# Minibinder variants against a UBC core domain-containing protein

The target was a eukaryotic UBC core domain-containing protein.

Target sequence: MTPGSSAAGSGVVVPRNFRLLEELERGEKGIGDGTVSYGMDDADDIYMRSWTGTIIGPHNTVHEGRIYQLKLFCDKDYPEKPPSVRFHSRINMTCVNHETGAVDPKKFSVLANWQREYTMEYILTQLKKEMASPQNRKLVQPPEGTFF

Starting binder sequence: QRSPEEEKGVEEVRRIYEWLLKKFANDSPELRKLRKKNLRHYIREKFSDPKDIEYFLSLVDAQ

Predicted structure:
């Protein structure tokens, strides 16, 4: 897998907000095969904290074809600390709190072993991979179209 | 004259500005506006001297 890159890529370390603008540009141009995507919730928030992500459930799993909406919150200490991540669309998945939809940082390796180079794209891509893991691929799911 | 710390701040803002100039060529109008808004915010947080603020804001506004 490829970790996210710094916004500068060329050796210039940029402040948090400019790193987030690079992630915004990436999301606007489209990511890979289109099965993960994300965008900024509030264009007027200068700190660009609230983001919405989407994952299309992987083939050959109970999640197949379902559209999952997630919220990512990049607090003041992002990217030194990971965003908080919460499913809005209901999902039964080992790293997701069944009552709140929160992705438990201790149960999802990307958040547990966070590196500042990781991005929202990487989080979403790796969550999609987790849906297909042996622990998750056949778990009985709540009805499609229900929310936390 | 500026202290060594202040001079580092000027150099940092100049590097960010030059990096952003390269981005503007391929930005949508909306993304360009957001980068400019954020750079103005950064300039105001970074400097206390009104002359430095005025100078760097004028560079952003010229874009």
């Amino acid at each position: 897998m490829t970790p996210g890159s710094s916004a500068a890529g060329s050796g210039v370390v940029v402040p948090r907000n400019f790193r987030l603008l690079e992630e915004l540009e990436r999301g606007e141009k489209g990511i890979g095969d289109g099965t993960v995507s994300y965008g900024m919730d509030d264009a007027d928030d200068i700190y660009m904290r609230s983001w919405t992500g989407t994952i299309i459930g992987p083939h050959n799993t109970v999640h197949e074809g379902r559209i999952y909406q997630l919220k990512l919150f990049c607090d003041k200490d992002y990217p030194e600390k990971p965003p908080s991540v919460r499913f809005h669309s209901r999902i039964n998945m080992t790293c997701v709190n069944h009552e709140t939809g929160a992705v438990d940082p201790k149960k999802f390796s990307v958040l547990a072993n966070w590196q500042r180079e990781y991005t929202m794209e990487y989080i979403l891509t790796q969550l999609k991979k987790e849906m297909a893991s042996p622990q998750n691929r056949k778990l009985v799911q709540p009805p499609e179209g229900t929310f936390f | 004259q500026r202290s060594p710390e202040e001079e580092k701040g000027v150099e940092e803002v100049r590097r960010i500005y030059e990096w952003l100039l390269k981005k503007f060529a391929n930005d949508s109008p909306e993304l360009r506006k957001l980068r400019k808004k954020n750079l103005r915010h950064y300039i105001r947080e970074k400097f206390s001297d009104p002359k430095d603020i005025e100078y760097f804001l004028s560079l952003v506004d010229a874009q």

All structures here were modeled, and every effect on binding is a computed estimate that has not been tested experimentally.

## 1. L20S

The first edit put serine in place of L20, which lay against target F18 from the binder's first helix. Predicted affinity increased greatly, and the edit was kept. S20 made no steady target contact at this stage, but binder F24 now rested on target L21 and E22, and binder D27 no longer sat near the like-charged target E25. The smaller residue may have let the helix settle more favorably, outweighing the loss of salt bridges from binder K23 to target E25 and binder R35 to target E22.

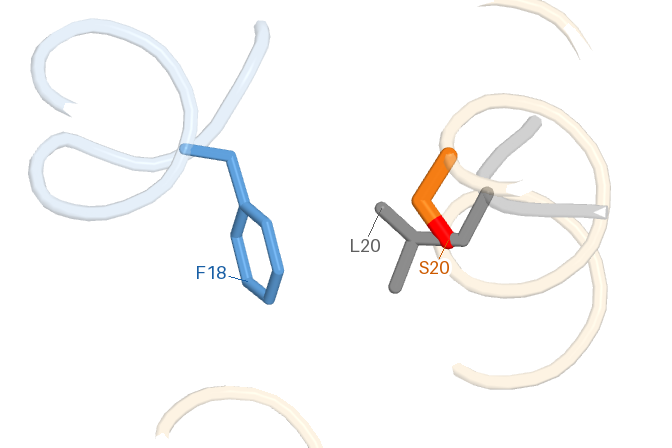
L20S beside target F18, with the old side chain in gray, the new one in orange and the target residue in blue. Dashes in these pictures mark polar contacts in a single prediction; the discussion ignores those that don't recur across predictions.

## 2. K23R and D49E

In helix 1, binder K23 formed a salt bridge with target E22, while the loop residue D49 had no steady target partner. The calculation favored the pair, and both edits were carried forward. R23 bridged to both E22 and E25 of the target, and E49 stayed out of contact. Arginine's broad charged group probably suited these neighboring carboxylates, although neither edit was tested alone.

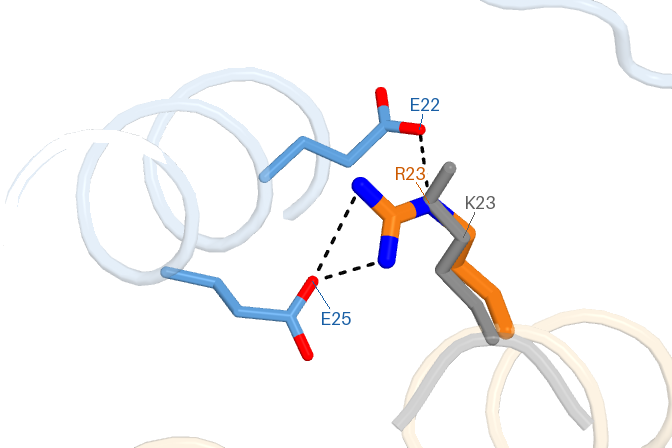
K23R with target E22 and E25.

## 3. R23S and L31G

This step changed binder R23, the partner of target E22 and E25, and binder L31 in helix 2, which touched target L21, L24 and E25. The edits were predicted to weaken binding sharply relative to the best design so far and were dropped. The variant could not be placed reliably on the target. Losing the charge, losing the leucine's packing or loosening the helix with glycine could each have contributed.

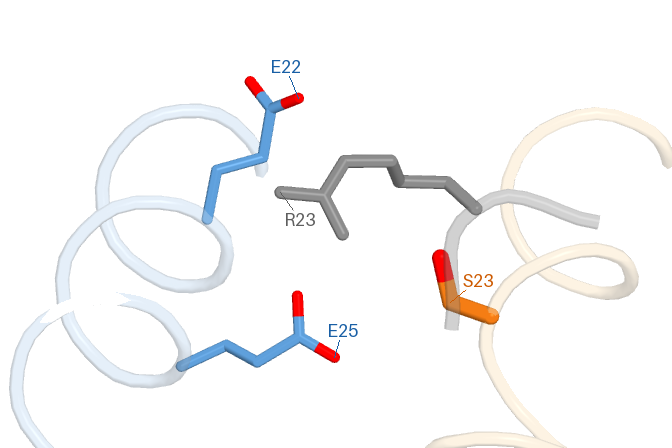
R23S laid onto the earlier design's pose, with target E22 and E25.

## 4. K37R

Binder K37, in helix 2, only grazed target I46. With arginine there, predicted affinity decreased steeply, so lysine stayed. The binder adopted a different pose, in which R37 had no steady target contact. The charge was unchanged, and the local contacts did not explain so large an effect.

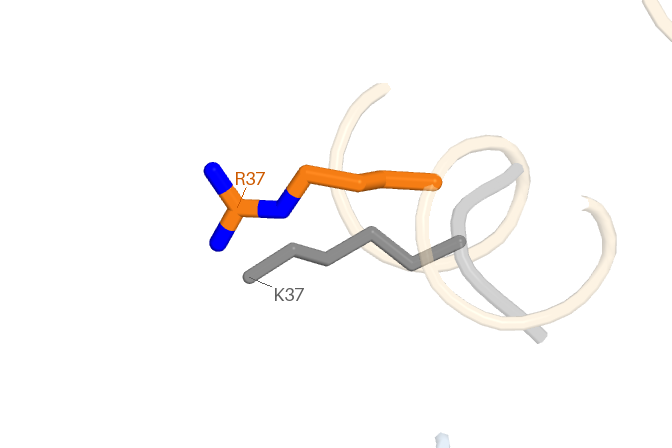
K37R with the old binder laid onto the new pose and no target residue close enough to draw.

## 5. F24L and R35M

Binder F24 in helix 1 rested on target L21 and E22, and binder R35 in helix 2 also touched that leucine. Replacing them together was disfavored by the calculation, and neither edit was kept. L24 lost the phenylalanine's contacts, M35 lay against target F18 and L21, and binder D27 again approached target E25. The missing ring, the missing positive charge or the renewed repulsion may have been responsible.

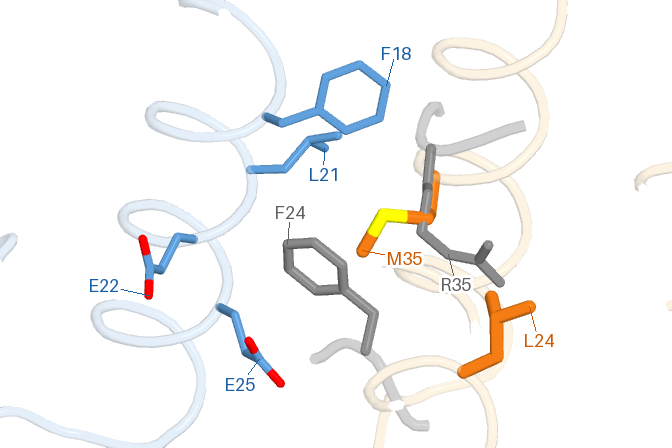
F24L and R35M with target F18, L21, E22 and E25.

## 6. I16P and L31Y

In helix 1, binder I16 sat against target P15 and F18, while binder L31 met target L21, L24 and E25. Predicted affinity fell far below that of the best design so far, which was retained. No dependable binding arrangement emerged. Proline could have disrupted the helix and tyrosine could have crowded the leucine's site, but their effects could not be separated.

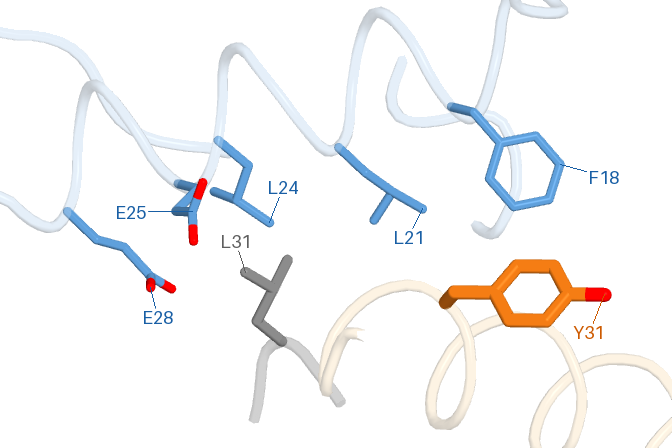
L31Y laid onto the earlier design's pose, with target F18, L21, L24, E25 and E28.

## 7. L34I and R35D

These edits involved neighbors in binder helix 2: L34 contacted target L21, M40 and M48, and R35 contacted target L21. The calculation strongly disfavored the combination, and it was set aside. The binder's position on the target was left uncertain. Aspartate may have been repelled by target E22 and E25, and both new residues generally support a helix less well than those they replaced.

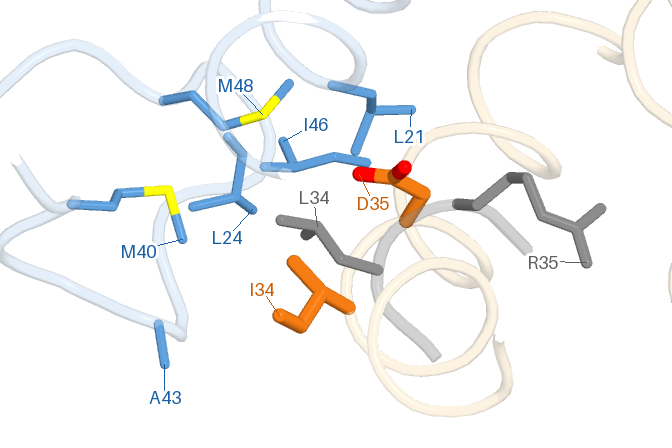
L34I and R35D laid onto the earlier design's pose, with target residues including L21, M40, I46 and M48.

## 8. R35F

Here binder R35, still resting on target L21, was changed alone. Phenylalanine was predicted to weaken binding greatly and was not adopted. F35 touched both F18 and L21 of the target, but contacts disappeared between binder W19 and target V12, binder S28 and target E28, and binder L31 and target L21. Every replacement tried at position 35 removed a positive charge near an acidic stretch of the target, suggesting that this charge mattered more than added hydrophobic contact.

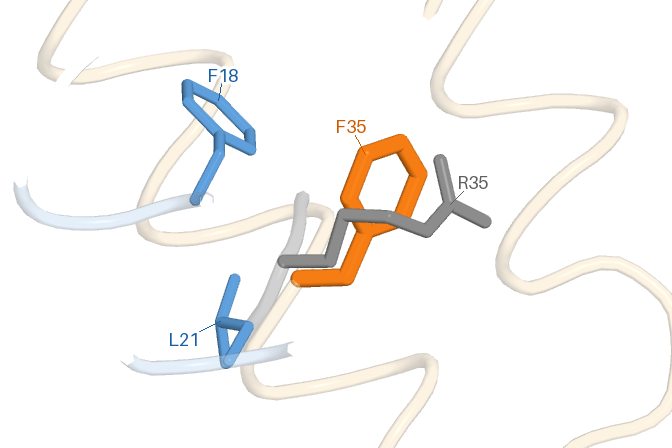
R35F with target F18 and L21.

## 9. N38V

Binder N38 in helix 2 touched target N17, F18 and I46, forming hydrogen bonds to N17 and the backbone of I46. Valine increased predicted affinity and became part of the best design so far. V38 gave up the hydrogen bonds but kept those neighbors and added target L21, while binder K37 gained a salt bridge to target D44. This largely nonpolar site probably suited a compact hydrophobic side chain better than an amide, which is costly to remove from water.

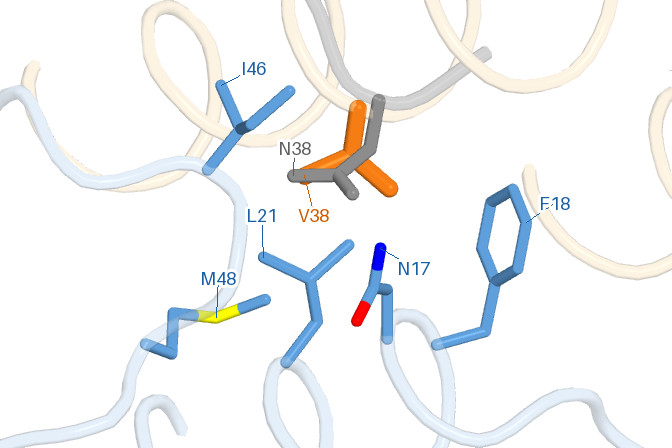
N38V among target N17, F18, L21, I46 and M48.

## 10. R23I

Isoleucine replaced binder R23, which held salt bridges to target E22 and E25. Predicted affinity decreased, and arginine was retained. I23 made only glancing contact with target S10, E22 and E25. This single edit supported the idea that position 23 benefited from a long, positively charged side chain able to reach the glutamates.

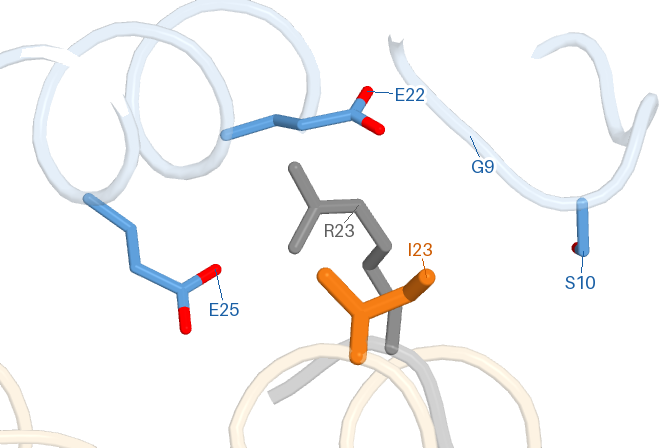
R23I with target G9, S10, E22 and E25.

## 11. R15Q

Binder R15 lay in helix 1 without a lasting target contact. Glutamine left predicted affinity essentially unchanged, and the edit was not carried forward. Q15 just brushed target V12, consistent with a peripheral position whose charge contributed little.

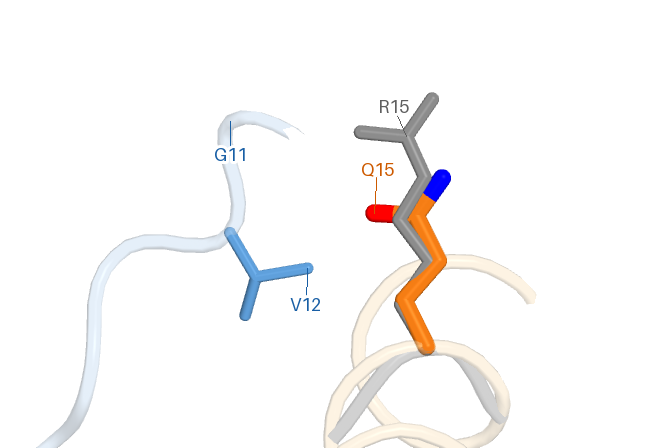
R15Q near target G11 and V12.

## 12. I16S

This edit put serine at binder I16, which covered target P15 and F18. It was heavily disfavored by the calculation, so isoleucine remained. The model gave no trustworthy placement for the variant. A small polar side chain probably could not replace the hydrophobic surface that isoleucine offered to those target rings.

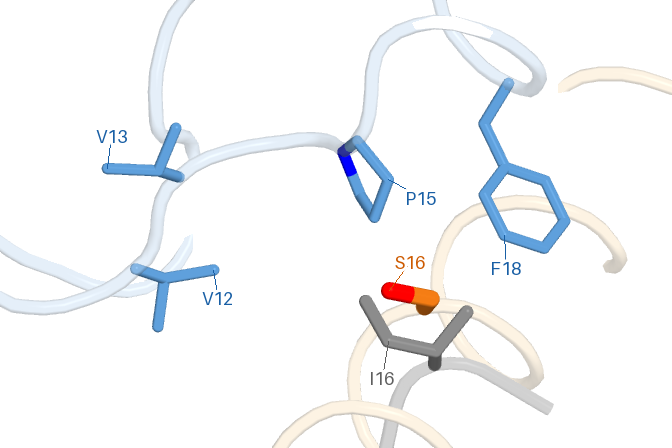
I16S with target V12, V13, P15 and F18.

## 13. R15K and F47L

Neither binder R15 in helix 1 nor binder F47 in a loop touched the target consistently. Together, the edits were predicted to strengthen binding, and both entered the best design so far. K15 and L47 also lacked steady target partners, so the contacts did not explain the gain. An effect on the binder's own fold was possible, but neither edit could be credited individually.

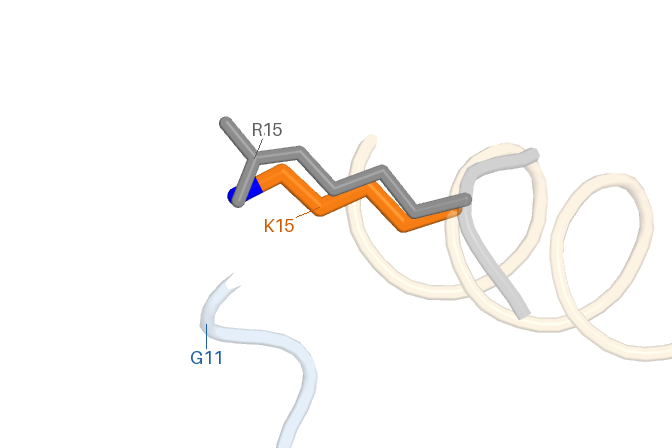
R15K near target G11.

## 14. V38F

Binder V38 was nestled among target N17, F18, L21 and I46. Enlarging it to phenylalanine caused a large decrease in predicted affinity, and valine was kept. F38 retained these partners and reached target M48, but binder L34 lost target M40 and I46. Binder S20 also lost a contact it had by then made with target F18. The ring was probably too bulky for the site and displaced its neighbors.

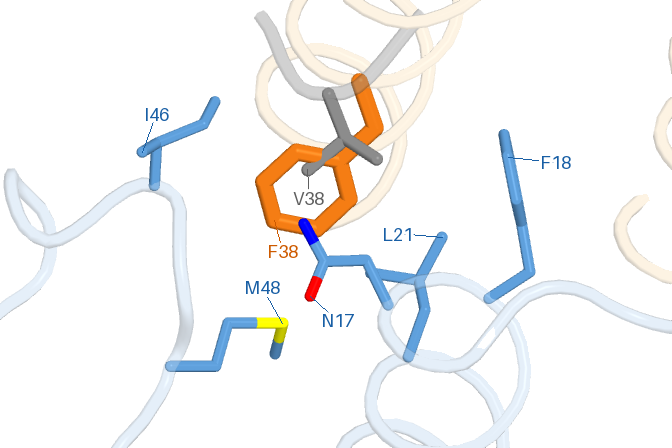
V38F among target N17, F18, L21, I46 and M48.

## 15. W19E and S28T

Binder W19 in helix 1 spread across target V12, V14, F18 and E22, and the binder's loop residue S28 hydrogen-bonded to target E28. The pair of edits was predicted to weaken binding substantially and was discarded. E19 formed a hydrogen bond to target S10 but kept only V12 of the former partners, and T28 scarcely reached target E28. Binder R23 also lost its bridge to target E25. Removing the broad indole ring was a plausible cause, though the loop edit may have shared the cost.

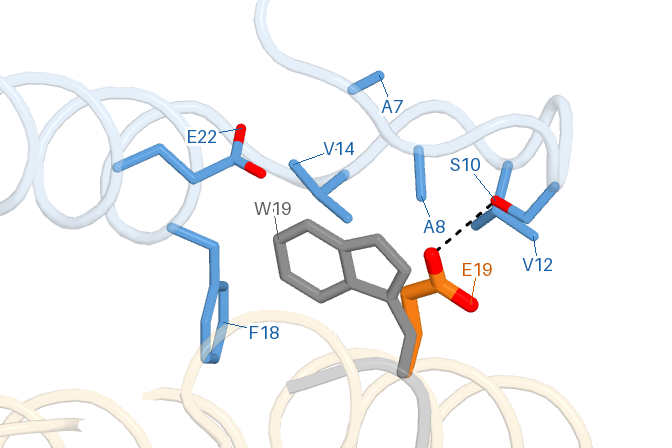
W19E with target residues including S10, V12, V14, F18 and E22.

## 16. I16E

Glutamate replaced binder I16, which at this point contacted target V12, P15 and F18. Predicted affinity dropped sharply, and the edit was not kept. E16 touched only target P15, and binder W19 lost its contact with target V12. As with serine, a polar side chain seemed poorly matched to this nonpolar patch.

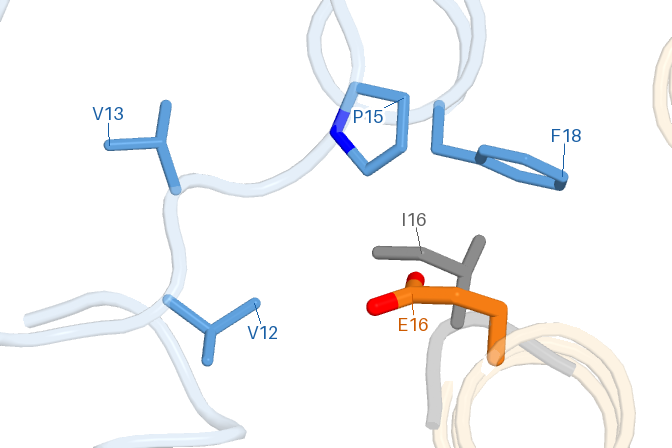
I16E with target V12, V13, P15 and F18.

## The resulting design and the target's preferences

The best design overall came from step 13 and carried R15K, L20S, K23R, N38V, F47L and D49E. Its predicted affinity was far higher than that of the start, and its interface was modeled with confidence.

Final binder sequence: QRSPEEEKGVEEVRKIYEWSLKRFANDSPELRKLRKKVLRHYIREKLSEPKDIEYFLSLVDAQ

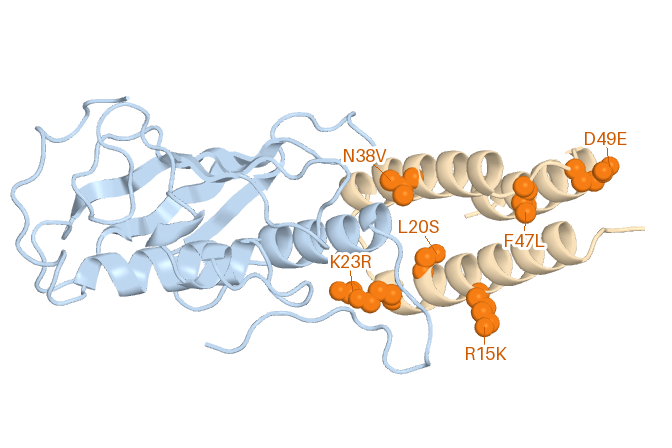
The final complex, with the target in pale blue, the binder in pale orange and side chains that differ from the start as orange spheres.

The predictions favored a closely fitted hydrophobic surface around target F18 and L21. On binder helix 1, this meant a nonpolar I16, aromatic W19 and F24, and a small residue at position 20. On helix 2, it meant leucines at 31 and 34 and a compact valine at 38. The evidence for positions 19, 24, 31 and 34 came only from contacts and paired edits. Binder L39 and Y42 also met target F18, and binder H41 hydrogen-bonded to target Y47, but these were never varied.

Around that core, the calculation favored positive charge facing the target's acidic residues: arginine at binder position 23 for target E22 and E25, arginine nearby at 35, and lysine rather than arginine at 37, beside target D44. It disfavored polar residues at binder position 16, hydrophobic replacements for R23 or R35, and the extra bulk of leucine at 20 or phenylalanine at 38, even where the larger side chain touched more of the target.